Designing a minibinder for a Segatella salivae DNA breaking-rejoining protein

Target sequence: MNKYILQKSSTRPNGWVLTDRENGIVITFDEGLFNESQNVTPLEDVSHTPQELARIMREMGEWVARYHGAICFKDTFVFEFSEDESELHLVRTKPPRWRLVLNRGEFDNIKLATSLRKAAEFLTKKVR

Starting binder: MNELEQGTEVLRRAVDEYEPRTEEQQRLKNRLEELLRQIPTASPAQIVIIVMKQVAIARDLKEQ

This is the structural model for those sequences.
Amino acid sequence: MNKYILQKSSTRPNGWVLTDRENGIVITFDEGLFNESQNVTPLEDVSHTPQELARIMREMGEWVARYHGAICFKDTFVFEFSEDESELHLVRTKPPRWRLVLNRGEFDNIKLATSLRKAAEFLTKKVR
Amino acid sequence: MNELEQGTEVLRRAVDEYEPRTEEQQRLKNRLEELLRQIPTASPAQIVIIVMKQVAIARDLKEQ
């Protein structure tokens, strides 16, 4: 039995549905924009830690890149974990290229709220 | 309201007040709004991913 199933969406003309049957995670996305457009939904009663979910999503992305990459990846942003899973990276793959790093153990509500406030600051400050 | 909820509300206000000038900026604003709508029903793991996406999008909007 295949762990991963990739299906064209029946309701979105350019939509795709990727299911990890073993971990119970469904990713829906627009063609070419796997990372930017994805919505991640656990199946009923499925629970994962943030590190587990990020690993599952990375593995799902690696599988689809290996076998279906032309369908999935024209993204500007990609999520990566470091090899030891101690850091979550967000990588801009088109110019201007950059990497944003969030350290392991920093996924508590205070760190998340700080990140949300930083995002709000980006939106309210003018670029000079 | 807990720290996460407060931060979410701060971002929601900033997104509501953000005025896009281009079609790309409007698309990214729409994506921020969609991500905000996911937070109330998201698991803790999903919230981490959502927040990281929001930071990336907002940074990209700032740099345009």

The site on this DNA breaking-rejoining protein is largely hydrophobic. Helix 3 of the 64-residue binder lies against target strand residues F77, F79, L88, L90, W98, L100 and L102, and beside the target helix bearing L112, L116, A119 and L123. Binder helix 1 also meets that helix, while helix 2 reaches a polar stretch, target E36 to N39. Every structure and binding outcome here is computed, not measured. Each mutant is made from the template, the best design up to that point.

What does I47K+D60T+K62Y do, when I47 grazes target L112, D60 touches target F77 and forms a salt bridge with target R92, and K62 rests on target F122? It is predicted to improve binding and becomes the template. Y62 lies against target F122, K125 and V127, with a backbone hydrogen bond to K125. T60 gives up the salt bridge, and K47 stays marginal. The ring's broader contact may explain the gain, though the three mutations are not separated here.

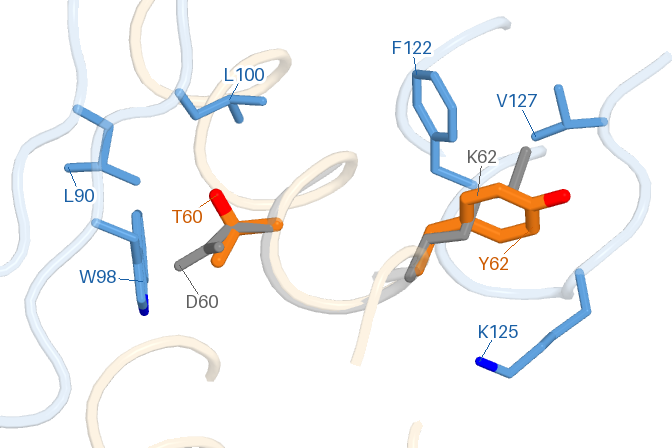
K62Y and D60T near target W98, F122, K125 and V127, with the old binder laid onto the new pose, old side chains gray, new ones orange and target residues blue. In every panel, a dashed line is a polar contact in that particular model; some don't hold up in repeat predictions, and the text doesn't count them.

How does A45V+L61I fare, given that A45 sits against target T49, P50 and L53, and L61 against target L123? Predicted binding is reduced. I61 keeps its partner, but V45 has no lasting contact, and binder hydrogen bonds to target Q38, N39 and V40 disappear. A branched side chain may fit poorly at the start of helix 3 and shift the binder.

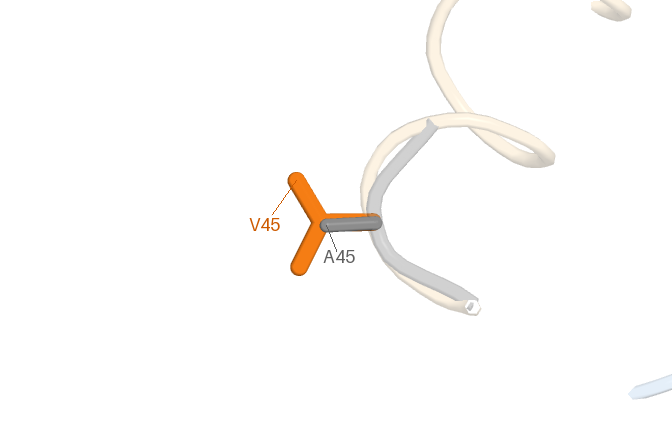
A45V, with the old binder laid onto the new pose.

Y18 brushes target L123, and M52 contacts target L88. What follows from Y18F+M52E? Predicted affinity decreases sharply, and no reliable bound arrangement emerges. The likelier cause is the cost of burying glutamate's charge among hydrophobic side chains, although Y18F may contribute.

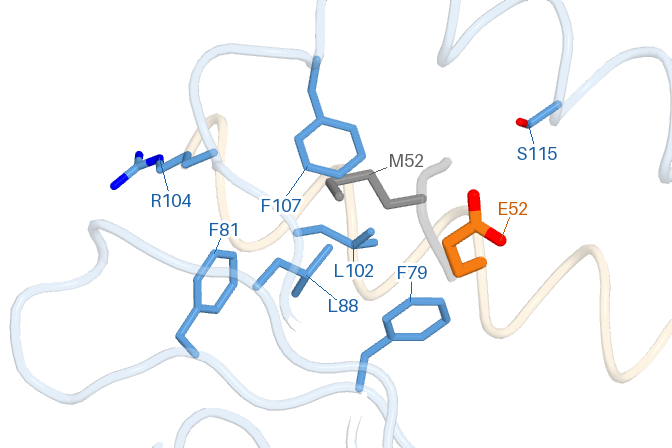
M52E among target F79, L88, L102 and F107.

What about K53Y+Q54L, where K53 leans on target F79 and Q54 only skims target L116 and A119? Predicted binding is improved, and both mutations are carried forward. Y53 hydrogen-bonds to target Q38 and nestles against target M57, F79 and L90, while L54 remains peripheral. Tyrosine plausibly suits this boundary by offering a ring to the nonpolar surface and a hydroxyl to its polar rim.

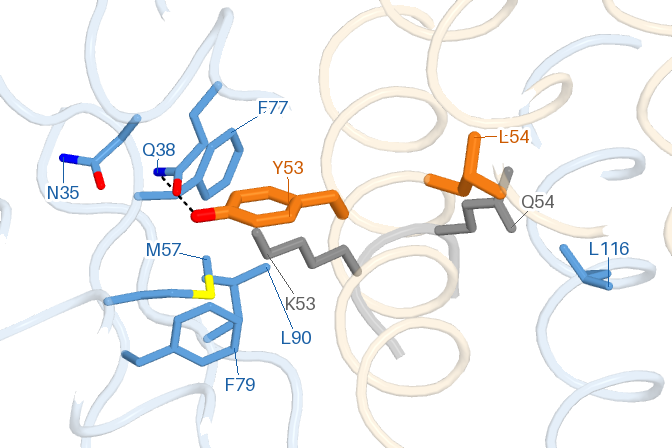
K53Y and Q54L with target Q38, M57, F79, L90 and L116.

With A45 still against target T49, P50 and L53, what is the effect of A45Y alone? The mutation is predicted to impair binding. Y45 finds no steady partner, just as valine found none, which suggests that this spot accommodates a methyl group better than a larger side chain.

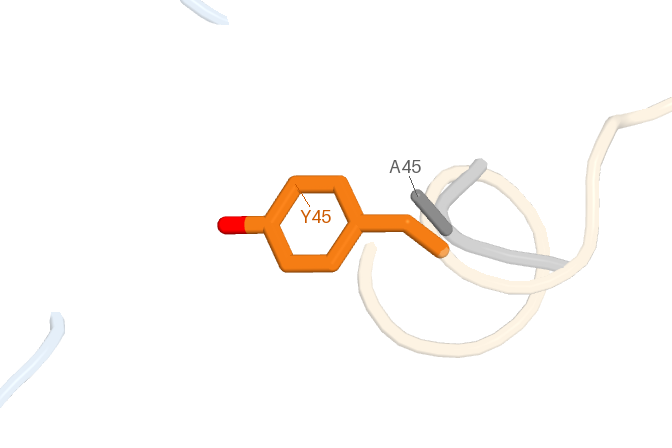
A45Y, with the old binder superimposed on the new pose.

L4 contacts target N109 and L112, and V48 sits among target P50, F107 and L112. How does L4I+V48L compare with the template? There is a large decrease in predicted affinity. I4 retains the same neighbors, whereas L48 keeps target F107 but trades target P50 and L112 for L102. Leucine's longer reach probably disturbs a fit that valine makes across the site, though V48L is not tested alone.

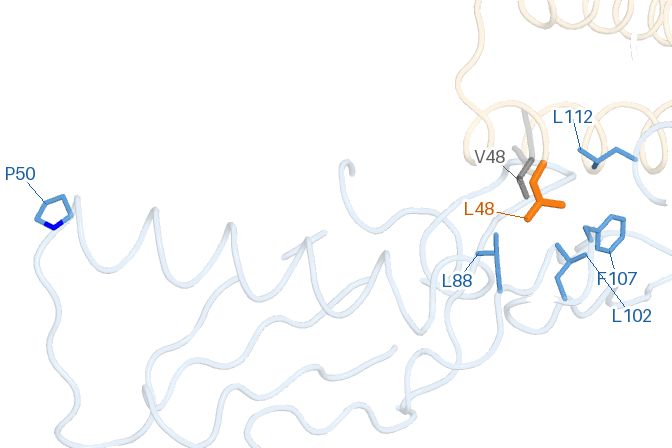
V48L amid target P50, L102, F107 and L112.

What happens with L11H+I39L+A58E, when L11 covers target A119 and A120, I39 grazes target L116, and A58 faces target A119, F122 and L123? Predicted binding is greatly reduced, and the binder cannot be placed with confidence. Histidine and glutamate both bring polar groups to a nonpolar helix face, a plausible cost that cannot be assigned to one mutation.

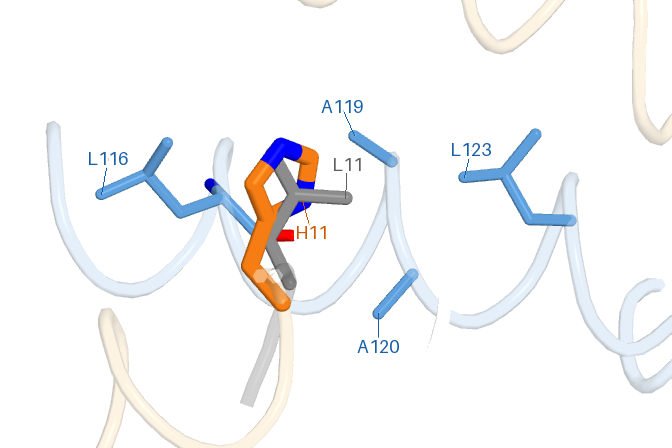
L11H laid onto the earlier pose, beside target L116, A119, A120 and L123.

A14 touches target A120 and L123, while loop residue S43 has no regular partner. What does A14G+S43T bring? Predicted affinity increases, making this the template. G14 now only brushes target L123, and T43 just reaches target P42. Elsewhere, R27 gains contact with target L33 and a salt bridge to target E36, while M52 loses target L100. The benefit may come from the binder settling differently, since the mutated residues themselves touch little.

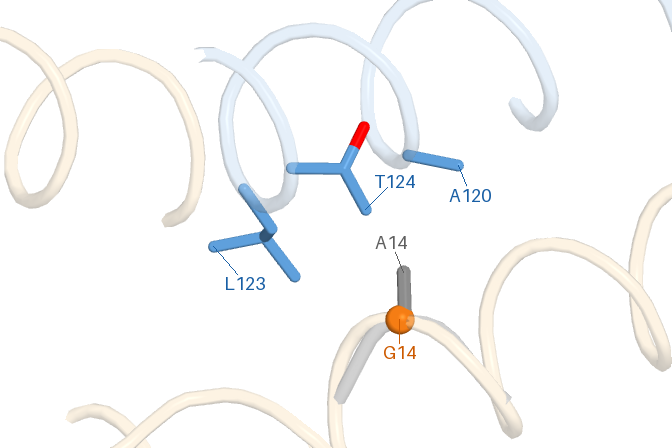
A14G opposite target A120, L123 and T124.

In this template T60 hydrogen-bonds to target R92. What comes of the reversion T60D? Predicted binding is reduced, so threonine stays. D60 recovers the salt bridge and its contact with target F77, and M52 regains target L100. However, Y53 loses its hydrogen bond to target Q38, and binder Q38 and E63 lose packing against target N39 and W98, respectively. The charge pair apparently does not repay these losses.

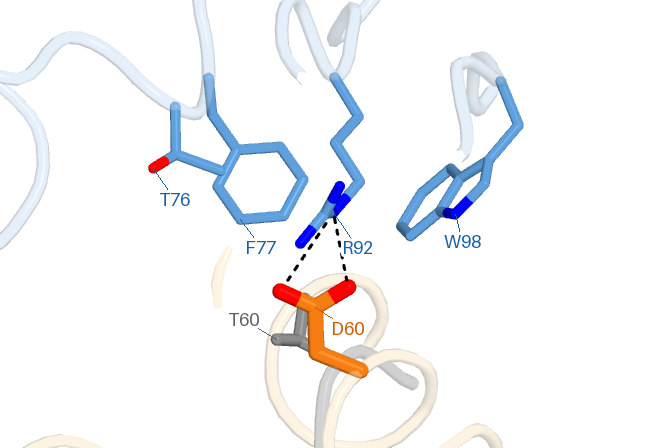
T60D near target F77, R92 and W98.

V51 lies against target L112 and L116, so how does V51F turn out? It is predicted to impair binding severely, leaving no trustworthy model of the complex. The helices probably approach too closely here to admit a phenyl ring.

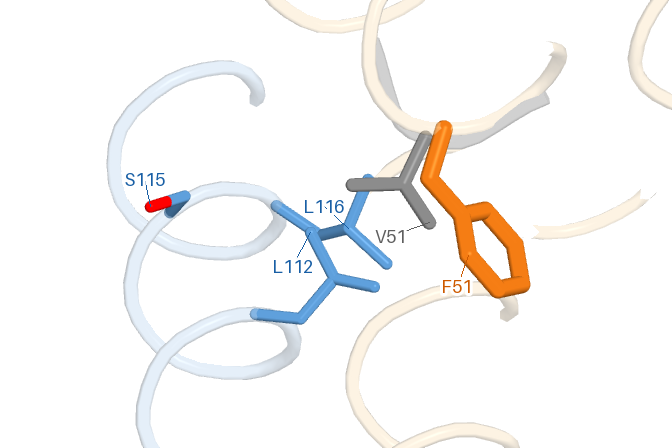
V51F facing target L112, S115 and L116.

M52 reaches target F79, L88, H89, L90 and L102, while Y53 hydrogen-bonds to target Q38 and contacts target M57, F77, F79 and L90. What does M52I+Y53L do? Predicted affinity falls steeply, and the binder's position becomes uncertain. Hydrophobicity alone seems insufficient: isoleucine lacks methionine's flexible reach, and leucine has neither tyrosine's ring nor its hydroxyl. Either loss could be responsible.

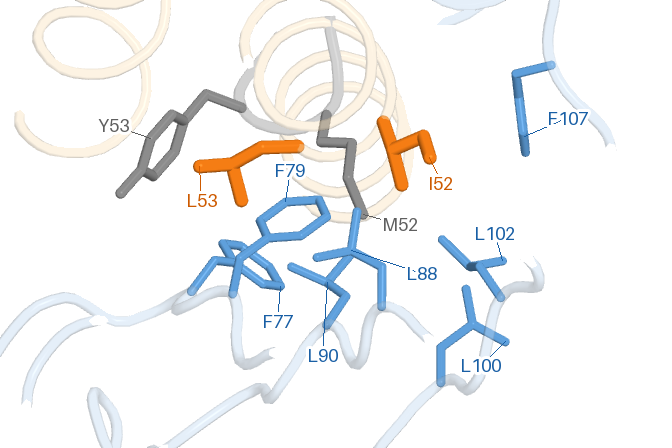
M52I and Y53L with target F77, F79, L88, L90 and L102.

How does I49L+L54G+E63S fare, given that I49 meets target L53, A54, M57 and F79, binder L54 skims target L116 and A119, and E63 hydrogen-bonds to target W98? Predicted binding is much reduced, with no dependable pose to inspect. Altered branching at 49, a helix loosened by glycine and serine's shorter reach are all possible causes.

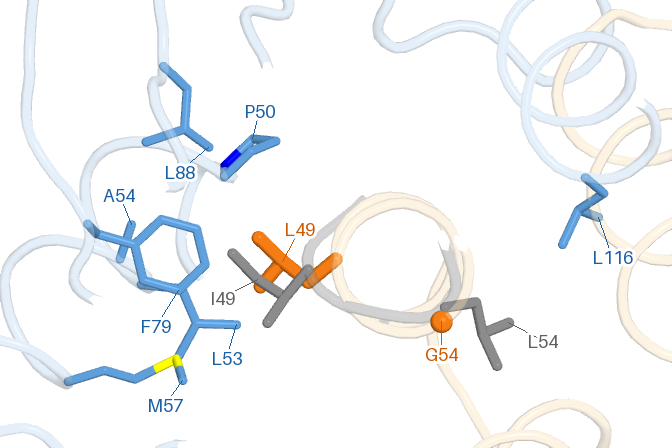
I49L and L54G laid onto the earlier pose, near target L53, A54, M57, F79 and L116.

L11 still rests on target A119 and A120. What is the result of L11G? This mutation is predicted to improve binding and joins the template. G11 only grazes target L116 and A120, but V10, E17 and Y18 gain contacts with target R117, T124 and L123, respectively, as L61 leaves target L123. Removing the side chain may let helix 1 settle closer, which the bulkier histidine tried earlier would not allow.

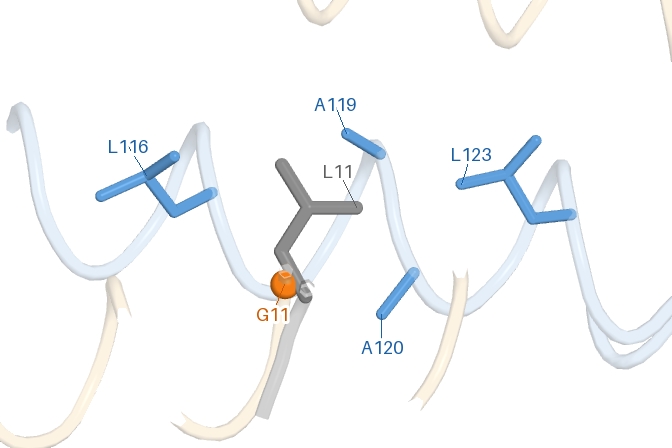
L11G across from target L116, A119, A120 and L123.

What about E34Q+V51L+E63Y, where E34 and E63 hydrogen-bond to target N39 and W98, respectively, and V51 touches target L112 and L116? Predicted affinity decreases greatly, and no convincing complex forms in the model. Crowding at 51 would agree with the V51F result, but the other mutations may also disrupt polar contacts.

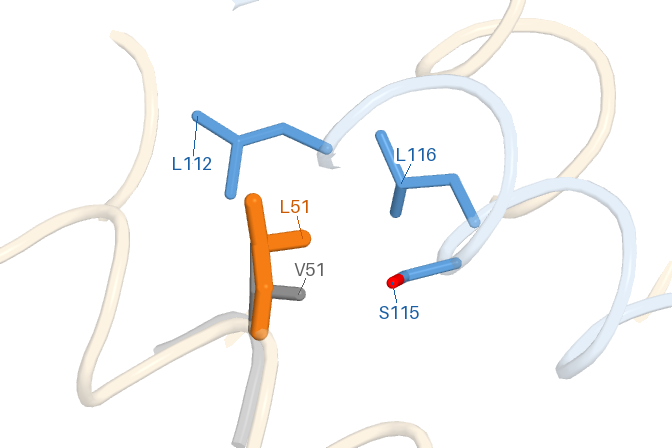
V51L beside target L112, S115 and L116.

A58 is tucked against target A119, F122 and L123, and E63 lies along target W98. How does A58T+E63M compare? It is predicted to impair binding strongly, and the bound geometry is unresolved. Threonine may be too wide for alanine's niche, and methionine cannot reproduce glutamate's hydrogen bonding.

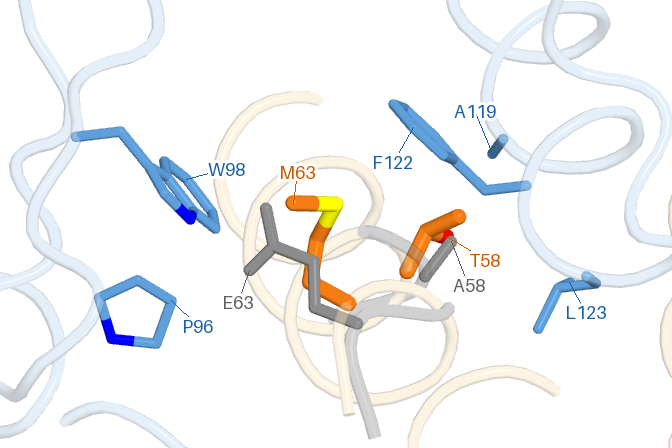
A58T and E63M laid onto the earlier pose, with target W98, A119, F122 and L123.

With A58 in that same niche and Y62 against target F122, K125 and V127, what does A58L+Y62F do? Predicted binding drops markedly, again without a reliable placement. Leucine is nonpolar, so size may be the difficulty at 58, although losing the Y62 hydroxyl cannot be ruled out.

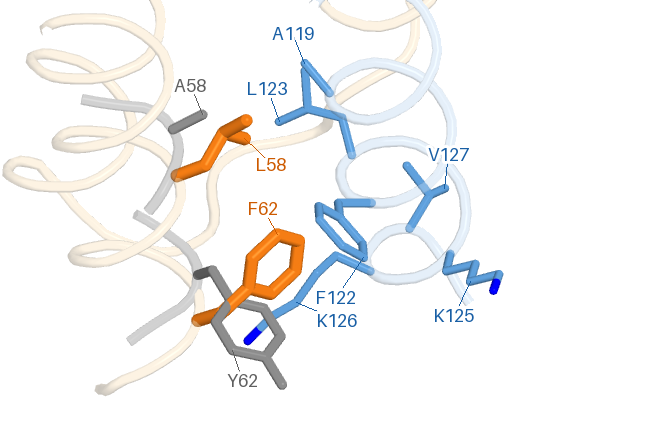
A58L and Y62F near target A119, F122, L123, K125 and V127.

R31 hydrogen-bonds to target N39 and the backbone of target E36 and Q38, and T60 to target R92. What follows from R31K+T60E? The loss in predicted affinity is large. E60 touches target F77 and forms a salt bridge with target R92, but K31 holds no steady contact, E34 loses its bond to target N39, and R21 approaches the like-charged target K125. Lysine probably cannot replace arginine's spread of hydrogen-bond donors, and an acid at 60 may add a cost, as aspartate does.

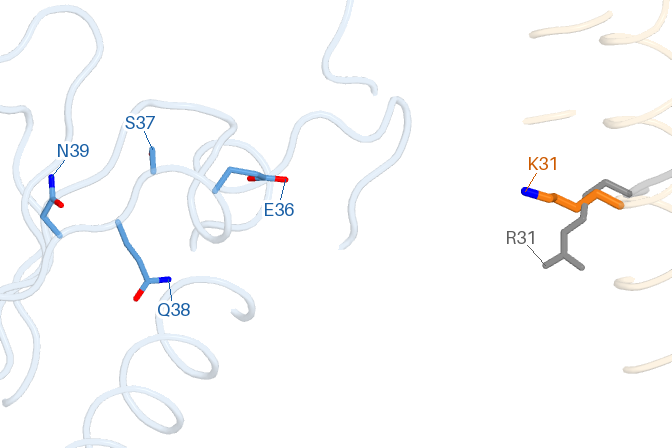
R31K alongside target E36, S37, Q38 and N39.

What is the effect of M52W+A58W, when M52 sits among target L88, H89, L90, L100 and L102, and A58 against target A119, F122 and L123? Predicted binding is sharply reduced, with no credible bound pose. Both positions look enclosed, and a rigid indole probably overfills one or both.

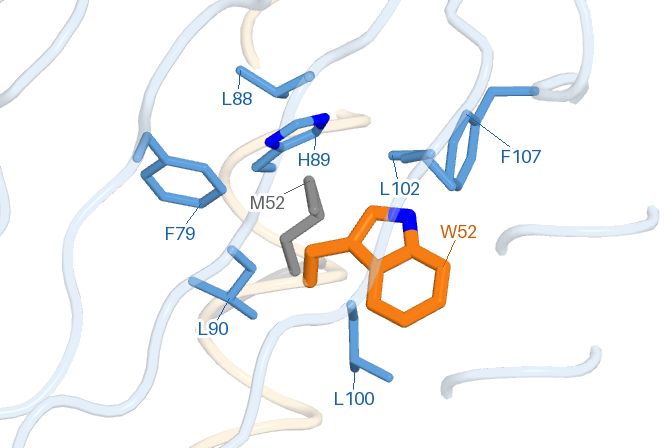
M52W among target F79, L88, L90, L100 and L102.

The best design overall carries L11G+A14G+S43T+I47K+K53Y+Q54L+D60T+K62Y, and its predicted binding is greatly improved over the start, with a confidently modelled interface.

Its sequence: MNELEQGTEVGRRGVDEYEPRTEEQQRLKNRLEELLRQIPTATPAQKVIIVMYLVAIARTLYEQ

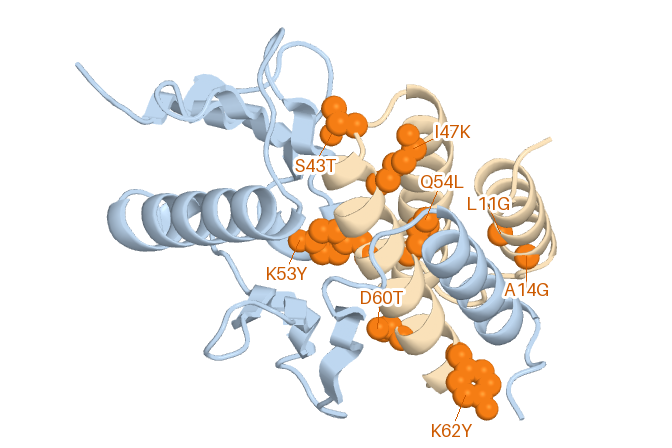
The whole final complex, with the target pale blue, the binder pale orange and side chains that differ from the start as orange spheres.

The predictions favor a binder whose helix 3 matches this hydrophobic site closely in shape: compact A45 and A58, beta-branched V48, I49 and V51, and flexible M52 reaching the target's strand leucines. Tyrosines at 53 and 62 appear to suit the edges, where nonpolar and polar groups meet. Around this core, the favored design uses R31 and E34 to hydrogen-bond with the target's E36 to N39 stretch, T60 with target R92, and E63 with target W98. On helix 1, glycine is favored at 11, and possibly at 14, opposite the target helix.

The predictions argue against added bulk at 45, 48, 51 and 58, a charge or large ring at 52, and an acid at 60, despite its salt bridge. Even conservative swaps, such as valine to leucine or arginine to lysine, appear in mutants with much lower predicted affinity. The evidence is most direct at 11, 45, 51 and 60, where single mutations isolate the effect. The other preferences are inferred from combined mutations and modelled contacts.